# Side-chain changes in a nanobody against the Pescadillo BRCT domain

The site on the BRCT domain of the Pescadillo homolog from Cryptococcus neoformans var. neoformans serotype D posed a problem of mixed chemistry. Its helices exposed aromatic and aliphatic side chains next to amides and charged groups. A binder had to cover the nonpolar surface without stranding polar groups away from water or a hydrogen-bond partner.

Target sequence: RQNLLFSPYTFYLSRETSSRTWEFVVRAMGGKVITSLTAPTPADAPNADSITHVIIDRPITVERMREMEAGRKWVWIQPQWVADCVNKQKIISSEGYGP

Starting nanobody (VHH): QVQLQESGGGLVQPGSSLRLSCAASGFTFSDYNMHWVRQAPGKGPEWVSSISDDGSEKNYATSVKGRFSISRDNPSKTLYLQMNSLRPEDSAVYYCARLPLPDDYDDENDLDYRGQGTQVTVSS

The predicted pose of the binder on its target:
Amino acid sequence: RQNLLFSPYTFYLSRETSSRTWEFVVRAMGGKVITSLTAPTPADAPNADSITHVIIDRPITVERMREMEAGRKWVWIQPQWVADCVNKQKIISSEGYGP
Amino acid sequence: QVQLQESGGGLVQPGSSLRLSCAASGFTFSDYNMHWVRQAPGKGPEWVSSISDDGSEKNYATSVKGRFSISRDNPSKTLYLQMNSLRPEDSAVYYCARLPLPDDYDDENDLDYRGQGTQVTVSS
């Protein structure tokens, strides 16, 4: 079995992102997925410590992000980052893809 | 509206070849990288191959490298996957895909930027 682009990562997919498309894409590239059907917020996930990225496509304050993280280190990022990584077949910088 | 339609699947014997096609409409095909992804029953999806917008860069999953060849014809807005030396483990529904653009997006956006898929079955 080969290492795929997203093999080291666990993504939480926020409700406003399309779970059909983004779940399919992330899983096709070896990533793990947690959705809002399983956990209403990323903080509610039983595996919240394993989350590396929170996919979000709506405004959120820094205060709210830190509140949900509760000391964890998550990358909060727009779906476009995922698309651009896959199109380039490379993990690109997250700079400029924040909410 | 973005549409992708796969065709060319079928039931074949091991060692056979198939050529899949994907007809694209509703977007500027030549501006986008394109991908093939497959999904076997009871399995998660597996990325197979990608091709750059101008066709100059091609990438393949290790499991298909040397057997599959991706190509595109931008004037006809068509993506292809030539599959040679087919094996039973290649059996799956094959999808072509363009990744969604997040700036137009909501949960009820109807466009999975993939088609309905075409079934490939390799069996003795």

All structures and binding outcomes here were predictions, with no affinity measurements behind them. Residues were numbered sequentially along each chain, not by an antibody scheme. In each round, a script changed the best nanobody so far, called the template.

## 1. H35→Y

With H35→Y, the binder was expected to bind less tightly. In CDR1, H35 had rested against target V86 and hydrogen-bonded to target N87. The variant could not be placed reliably, perhaps because the longer phenol ring could not reproduce the imidazole's fit and bonding geometry. The starting design remained the template.

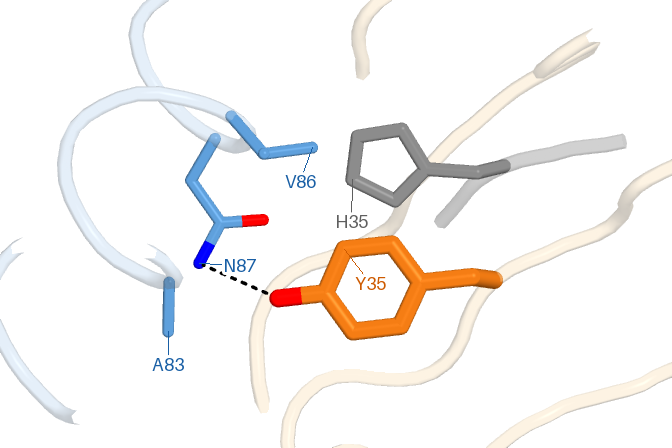
H35→Y beside target A83, V86 and N87, with the old side chain in gray, the new one in orange and target residues in blue. The close-ups each come from a single predicted structure, whose polar contacts are dashed; the text follows the consensus of the predictions, so the two can differ.

## 2. S50→Y

The computed effect of S50→Y was negative for binding relative to the template. S50, in CDR2, had only grazed target Q89, and the tyrosine variant had no dependable binding geometry. There may have been too little room for an aromatic ring. Serine was kept.

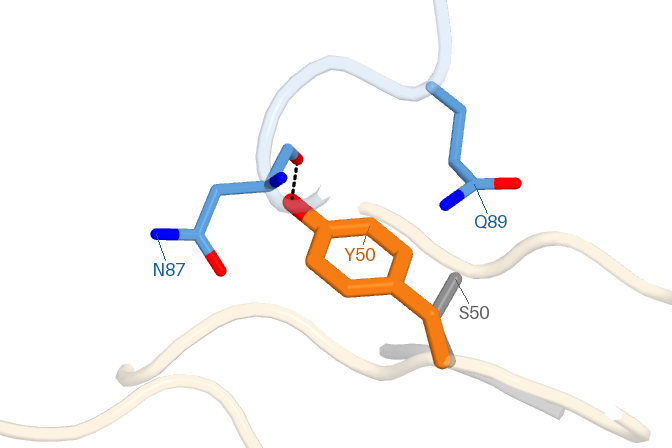
S50→Y with target N87 and Q89.

## 3. L99→G

According to the structural model, L99→G decreased binding to the target. This CDR3 leucine had lain against target V25, A83 and V86, three nonpolar residues well matched to its branched hydrocarbon side chain. Glycine probably left that patch uncovered, although the variant's placement was uncertain. Leucine was retained.

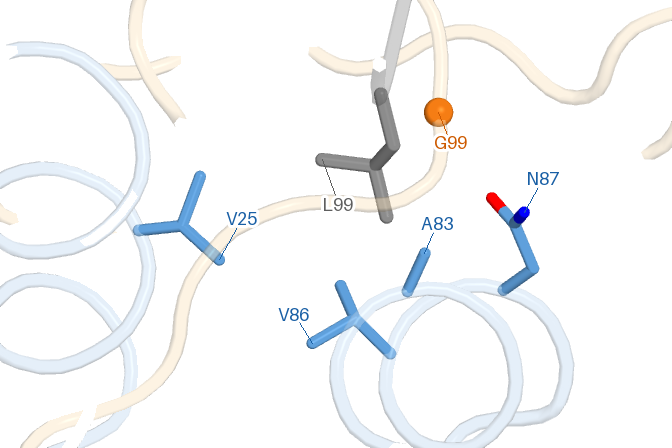
L99→G with target V25, A83, V86 and N87, the variant overlaid on the template's pose.

## 4. N33→T and H35→N

Set against the template, N33→T with H35→N gave the predicted binding advantage to the template. Both CDR1 residues had hydrogen-bonded to target N87, with binder N33 engaging its backbone, and binder H35 had also touched target V86. No reliable complex emerged for the variant. The smaller replacements may have fallen short of these partners, but neither could be blamed individually.

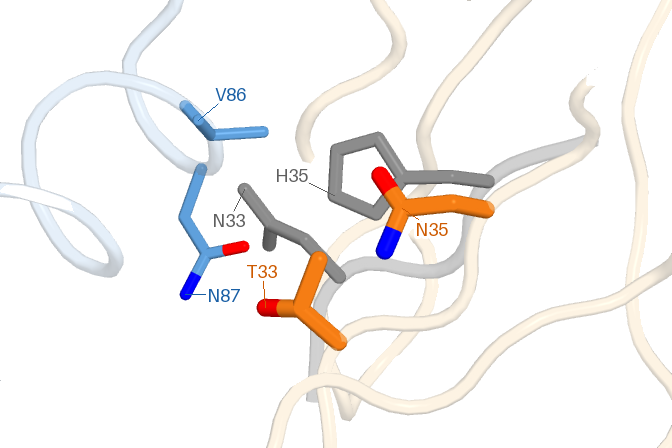
N33→T and H35→N with target V86 and N87.

## 5. P100→M

The modelled grip of the P100→M variant on the target loosened. In CDR3, the P100 ring had sat against target W22, a common pairing of proline with an aromatic face. Flexible methionine may have given up both that fit and proline's restraint on the loop. The variant's position was unresolved, and proline stayed.

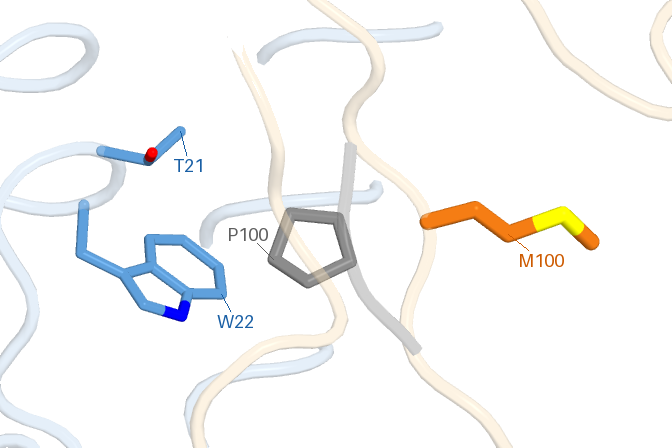
P100→M with target T21 and W22.

## 6. S50→W and D112→T

With S50→W and D112→T, weaker binding was expected. Threonine removed the charge through which D112, in CDR3, had formed a salt bridge with target R20. Tryptophan added bulk at binder position 50, near target Q89, where tyrosine had already fared poorly. Either could have contributed, and the model offered no trustworthy arrangement. Both were dropped.

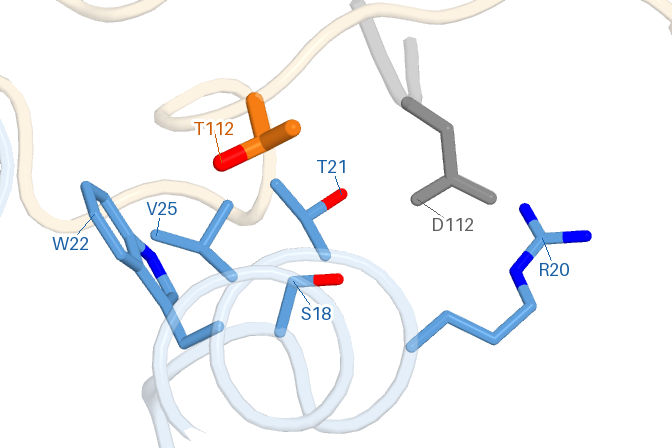
D112→T with target S18, R20, T21, W22 and V25, the variant overlaid on the template's pose.

## 7. D112→F

Computed against the template, D112→F was strongly positive for binding. The aspartate's salt bridge with target R20 gave way to a phenyl ring resting on target T21, F24 and V25. Burying this largely nonpolar patch was probably worth more than an ion pair competing with water.

Elsewhere, binder P100 gained contact with target A83, while binder Y95, L99 and P102 lost their contacts with target F24, V25 and Q80, respectively. The variant became the template.

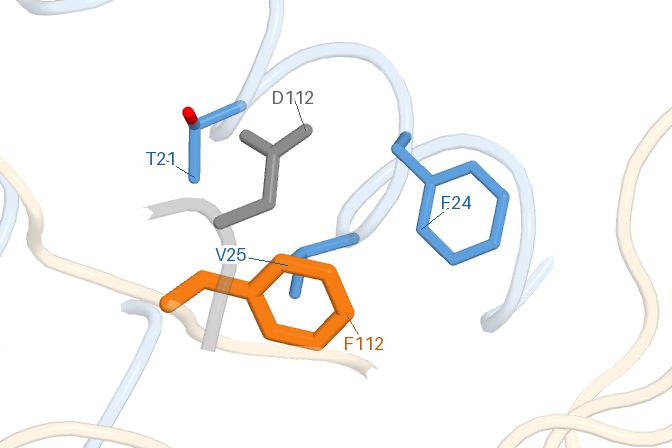
D112→F with target T21, F24 and V25, the previous binder overlaid on the new pose.

## 8. P102→R

In the structural model, P102→R left binding about the same. In the new template, this CDR3 proline lay against target D84, whereas arginine only brushed target Q80, D84 and Y97. No salt bridge appeared despite the nearby carboxylate, suggesting that proximity of opposite charges was not enough. The template was unchanged.

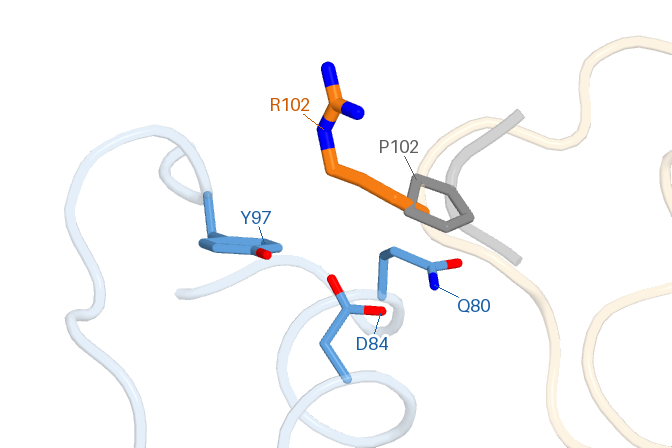
P102→R with target Q80, D84 and Y97.

## 9. P100→A and N109→D

Between the variant carrying P100→A with N109→D and the template, predicted binding favored the template. Binder P100 had contacted target W22, Q80 and A83, with a backbone hydrogen bond to that glutamine. Alanine made only a backbone hydrogen bond to target N87. Further along CDR3, N109 had skimmed target S18, and aspartate found no lasting partner. Lost proline packing was a plausible cause, though the pairing left this unproven.

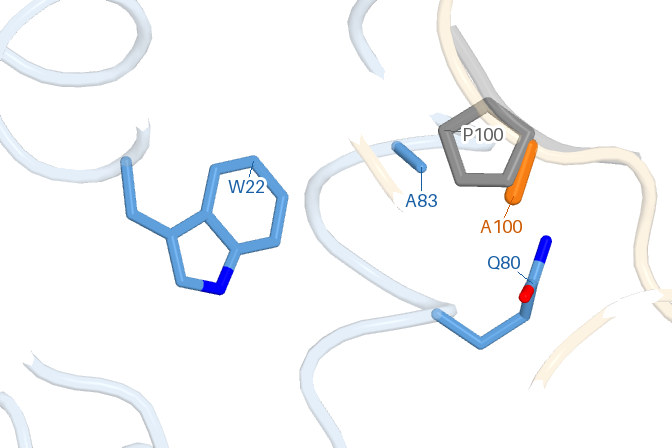
P100→A with target W22, Q80 and A83.

## 10. N33→V and L111→I

With N33→V and L111→I, the binder's predicted grip tightened. V33 stayed against target N87 but lacked asparagine's hydrogen bond to that residue's backbone. In CDR3, L111 had touched target W22, while isoleucine made no persistent contact. These losses did not explain the gain, and neither change could be credited alone. Both were carried into the template.

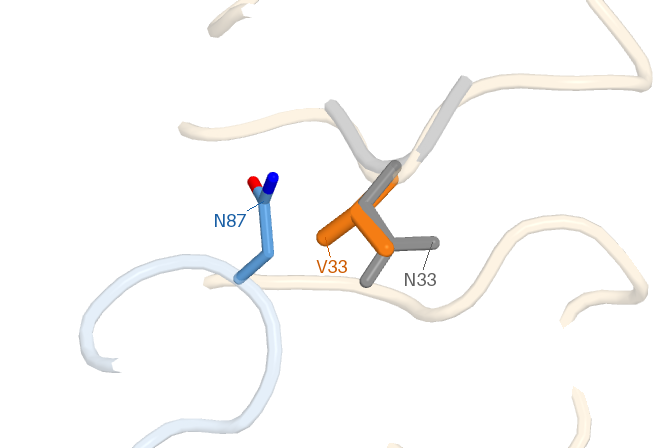
N33→V with target N87.

## 11. L101→V and Y105→H

With L101→V and Y105→H, both in CDR3, the binder was expected to hold less tightly. Y105 had hydrogen-bonded to target D57 and lain against target D57, P79 and Q80, and the shorter histidine sustained none of this. Binder V101 formed a backbone hydrogen bond to target Q80, which leucine had only grazed, but binder P100 lost its own bond to that residue. The missing tyrosine contacts seemed the likelier cost. Neither change was kept.

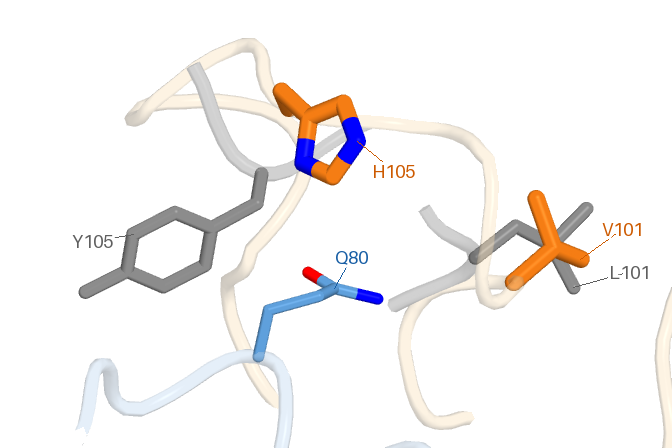
L101→V and Y105→H with target Q80, the template overlaid on the variant's pose.

## 12. V33→D and L101→H

The computed outcome of V33→D with L101→H was strongly negative for binding. Binder V33 had leaned on target N87, and binder L101 had lightly touched target Q80. Both replacements were polar, and a carboxylate in particular is costly to withdraw from water. That explanation remained tentative, since the double variant had no well-defined placement. The template stood.

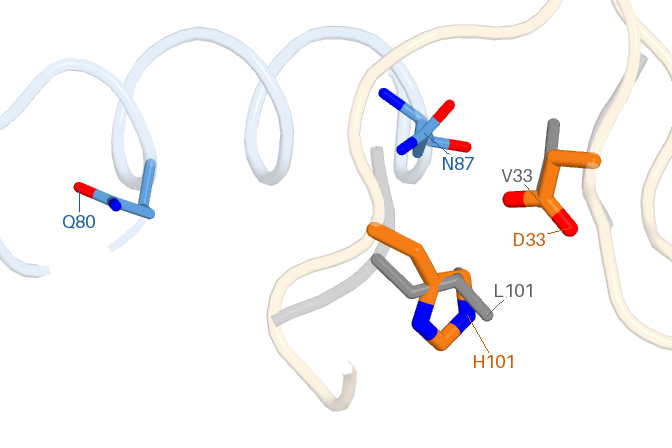
V33→D and L101→H with target Q80 and N87.

## 13. V33→S and F112→N

According to the model, V33→S with F112→N greatly decreased binding. Serine offered less surface than valine to target N87, and asparagine lacked the ring that had covered target T21, F24 and V25. The complex could not be modelled with confidence. Losing the ring fitted the result of round 7, although serine may have added to the damage. Both changes were discarded.

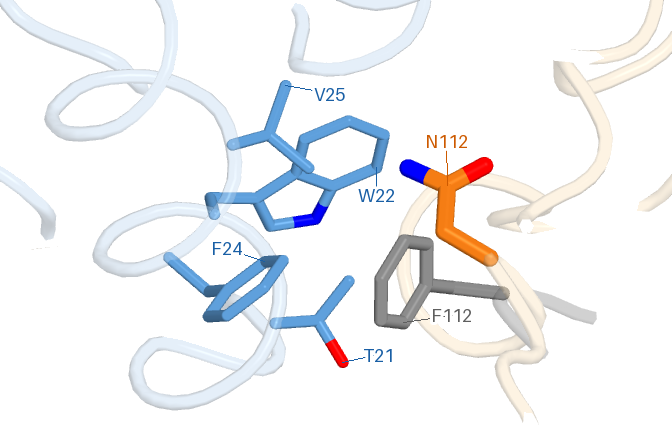
F112→N with target T21, W22, F24 and V25, the variant overlaid on the template's pose.

## 14. V33→Q

Comparing V33→Q with the template gave the template a large advantage in predicted binding. Valine had fitted against target N87, whereas the glutamine variant found no reliable orientation. Because asparagine had been accommodated here earlier, polarity alone was an unlikely cause. Glutamine's extra length and flexibility may have mattered more.

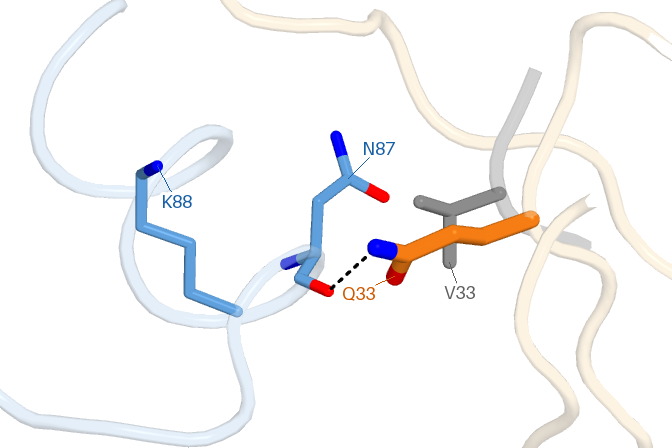
V33→Q with target N87 and K88.

## 15. H35→D and F112→Y

The predicted grip of the variant with H35→D and F112→Y loosened sharply. Aspartate put a short, charged side chain where histidine had met target V86 and N87. Tyrosine kept the ring that had covered target T21, F24 and V25 but added a hydroxyl needing space and a polar partner. Either could have been responsible, and no credible binding mode emerged. The template was retained.

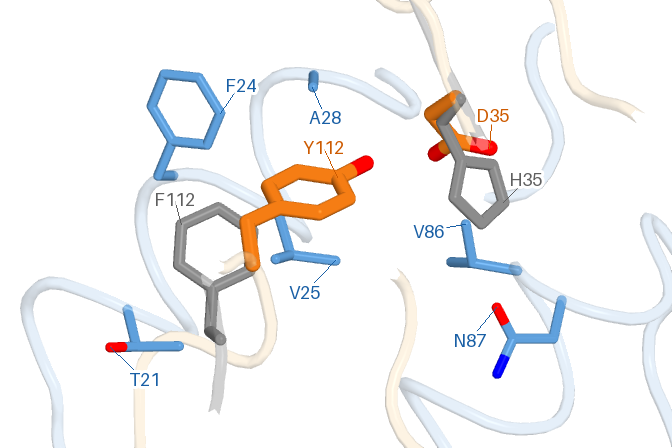
H35→D and F112→Y with target T21, F24, V25, A28, V86 and N87, the variant overlaid on the template's pose.

## 16. I111→G

With I111→G, the binder was expected to bind far more tightly. Neither residue at this CDR3 position made sustained contact with the target, so the effect appeared indirect. The neighboring binder D110 came to rest against target W22, while binder P100 lost a backbone hydrogen bond to target N87. Glycine's small size and backbone freedom may have let the loop settle more favorably. This variant became the template.

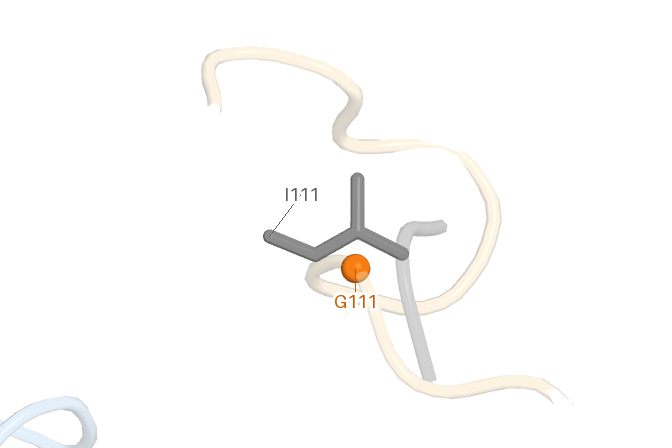
I111→G, with no target residue near enough to be drawn.

## 17. L99→E

Relative to the template, L99→E was computed to be strongly negative for binding. Leucine had been in contact with target V25, V86 and N87, and the glutamate variant could not be positioned reliably. A charge beside two valines was probably unfavorable. Together with the glycine result, this suggested a need for nonpolar bulk, and leucine stayed.

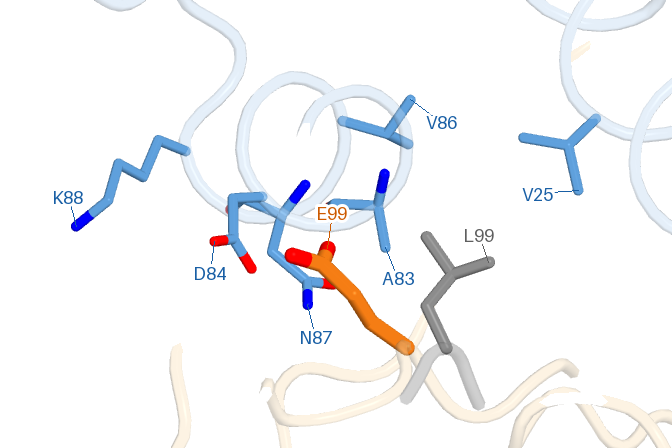
L99→E with target V25, A83, V86, N87 and their neighbors, the variant overlaid on the template's pose.

## 18. P100→Y and N109→D

The structural model indicated that P100→Y with N109→D greatly reduced binding. Binder P100 had touched target W22 and A83 and made a backbone hydrogen bond to target Q80, while binder N109 had made one to target T21. Neither replacement held a stable contact, and the binder shifted. Binder L101 now met target W22 in place of binder D110, and binder L99 parted from target N87.

Every proline replacement at position 100 had fared worse, consistent with a need for its compact ring, but N109→D was never tested alone. Neither change was adopted.

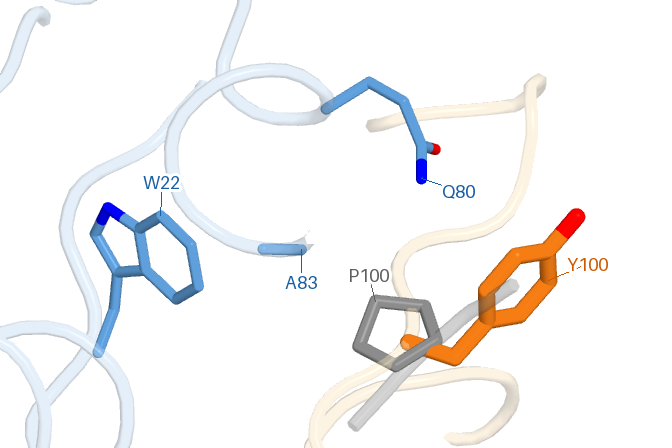
P100→Y with target W22, Q80 and A83.

## 19. N109→Y

N109→Y and the template were roughly tied in predicted binding. The backbone hydrogen bond to target T21 disappeared, and tyrosine established no regular contact in its place. That bond therefore seemed to contribute little. Asparagine was kept.

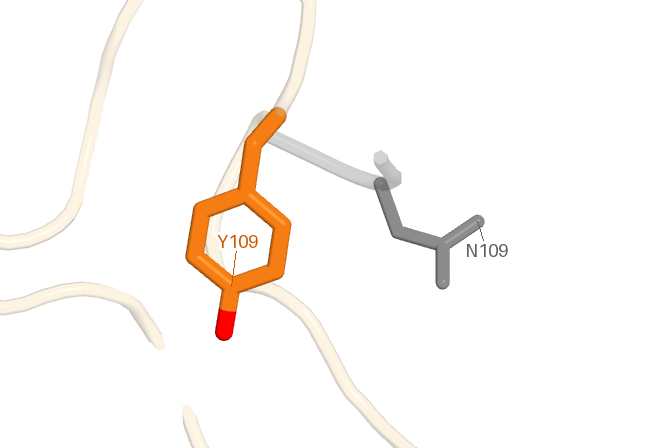
N109→Y, with the template overlaid on the variant's pose and no target residue near enough to be drawn.

## The best design and the target's preferences

The best design came from round 16. It differed from the start by N33→V, L111→G (by way of isoleucine) and D112→F. It was predicted to bind far better than the start, with a confidently modelled interface.

Final sequence: QVQLQESGGGLVQPGSSLRLSCAASGFTFSDYVMHWVRQAPGKGPEWVSSISDDGSEKNYATSVKGRFSISRDNPSKTLYLQMNSLRPEDSAVYYCARLPLPDDYDDENDGFYRGQGTQVTVSS

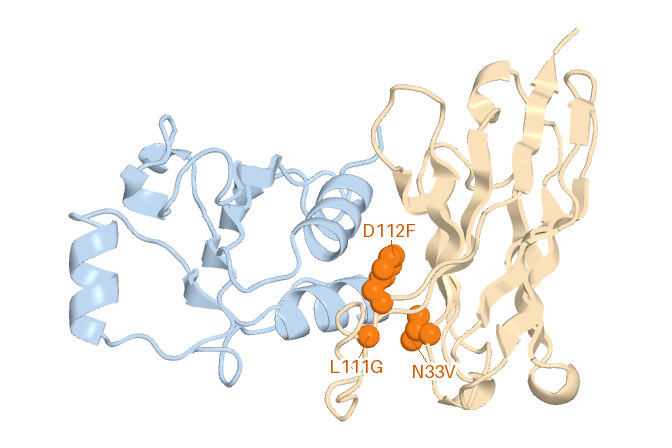
The final complex, with the target in pale blue, the binder in pale orange and side chains that differ from the start as orange spheres.

The predictions favored nonpolar coverage of the target's helices by CDR3. That meant phenylalanine at binder position 112 against target T21, F24 and V25, leucine at 99 against target V25, V86 and N87, and proline at 100 against target W22 and A83. Glycine was preferred to isoleucine at binder position 111, next to binder D110, which contacted and hydrogen-bonded to target W22 in the final model.

In CDR1, the predictions favored histidine at 35, which touched target V86 and hydrogen-bonded to target N87, and a compact residue at 33, although valine's benefit was seen only in a paired change. The nanobody's framework completed the interface, with V37, P45 and R114 on target F24, W47 on target A28, M29 and Q89, and T62 on target Q2. These framework positions were never varied.

The predictions disfavored aromatic bulk at binder position 50, glycine or glutamate at 99, glutamine at 33, and replacement of H35 or P100. Paired changes also cautioned against losing binder Y105 or making binder F112 more polar. Arginine at 102 and tyrosine at 109 brought no predicted benefit, whereas at 112 a ring on the target's nonpolar patch was strongly preferred to a salt bridge.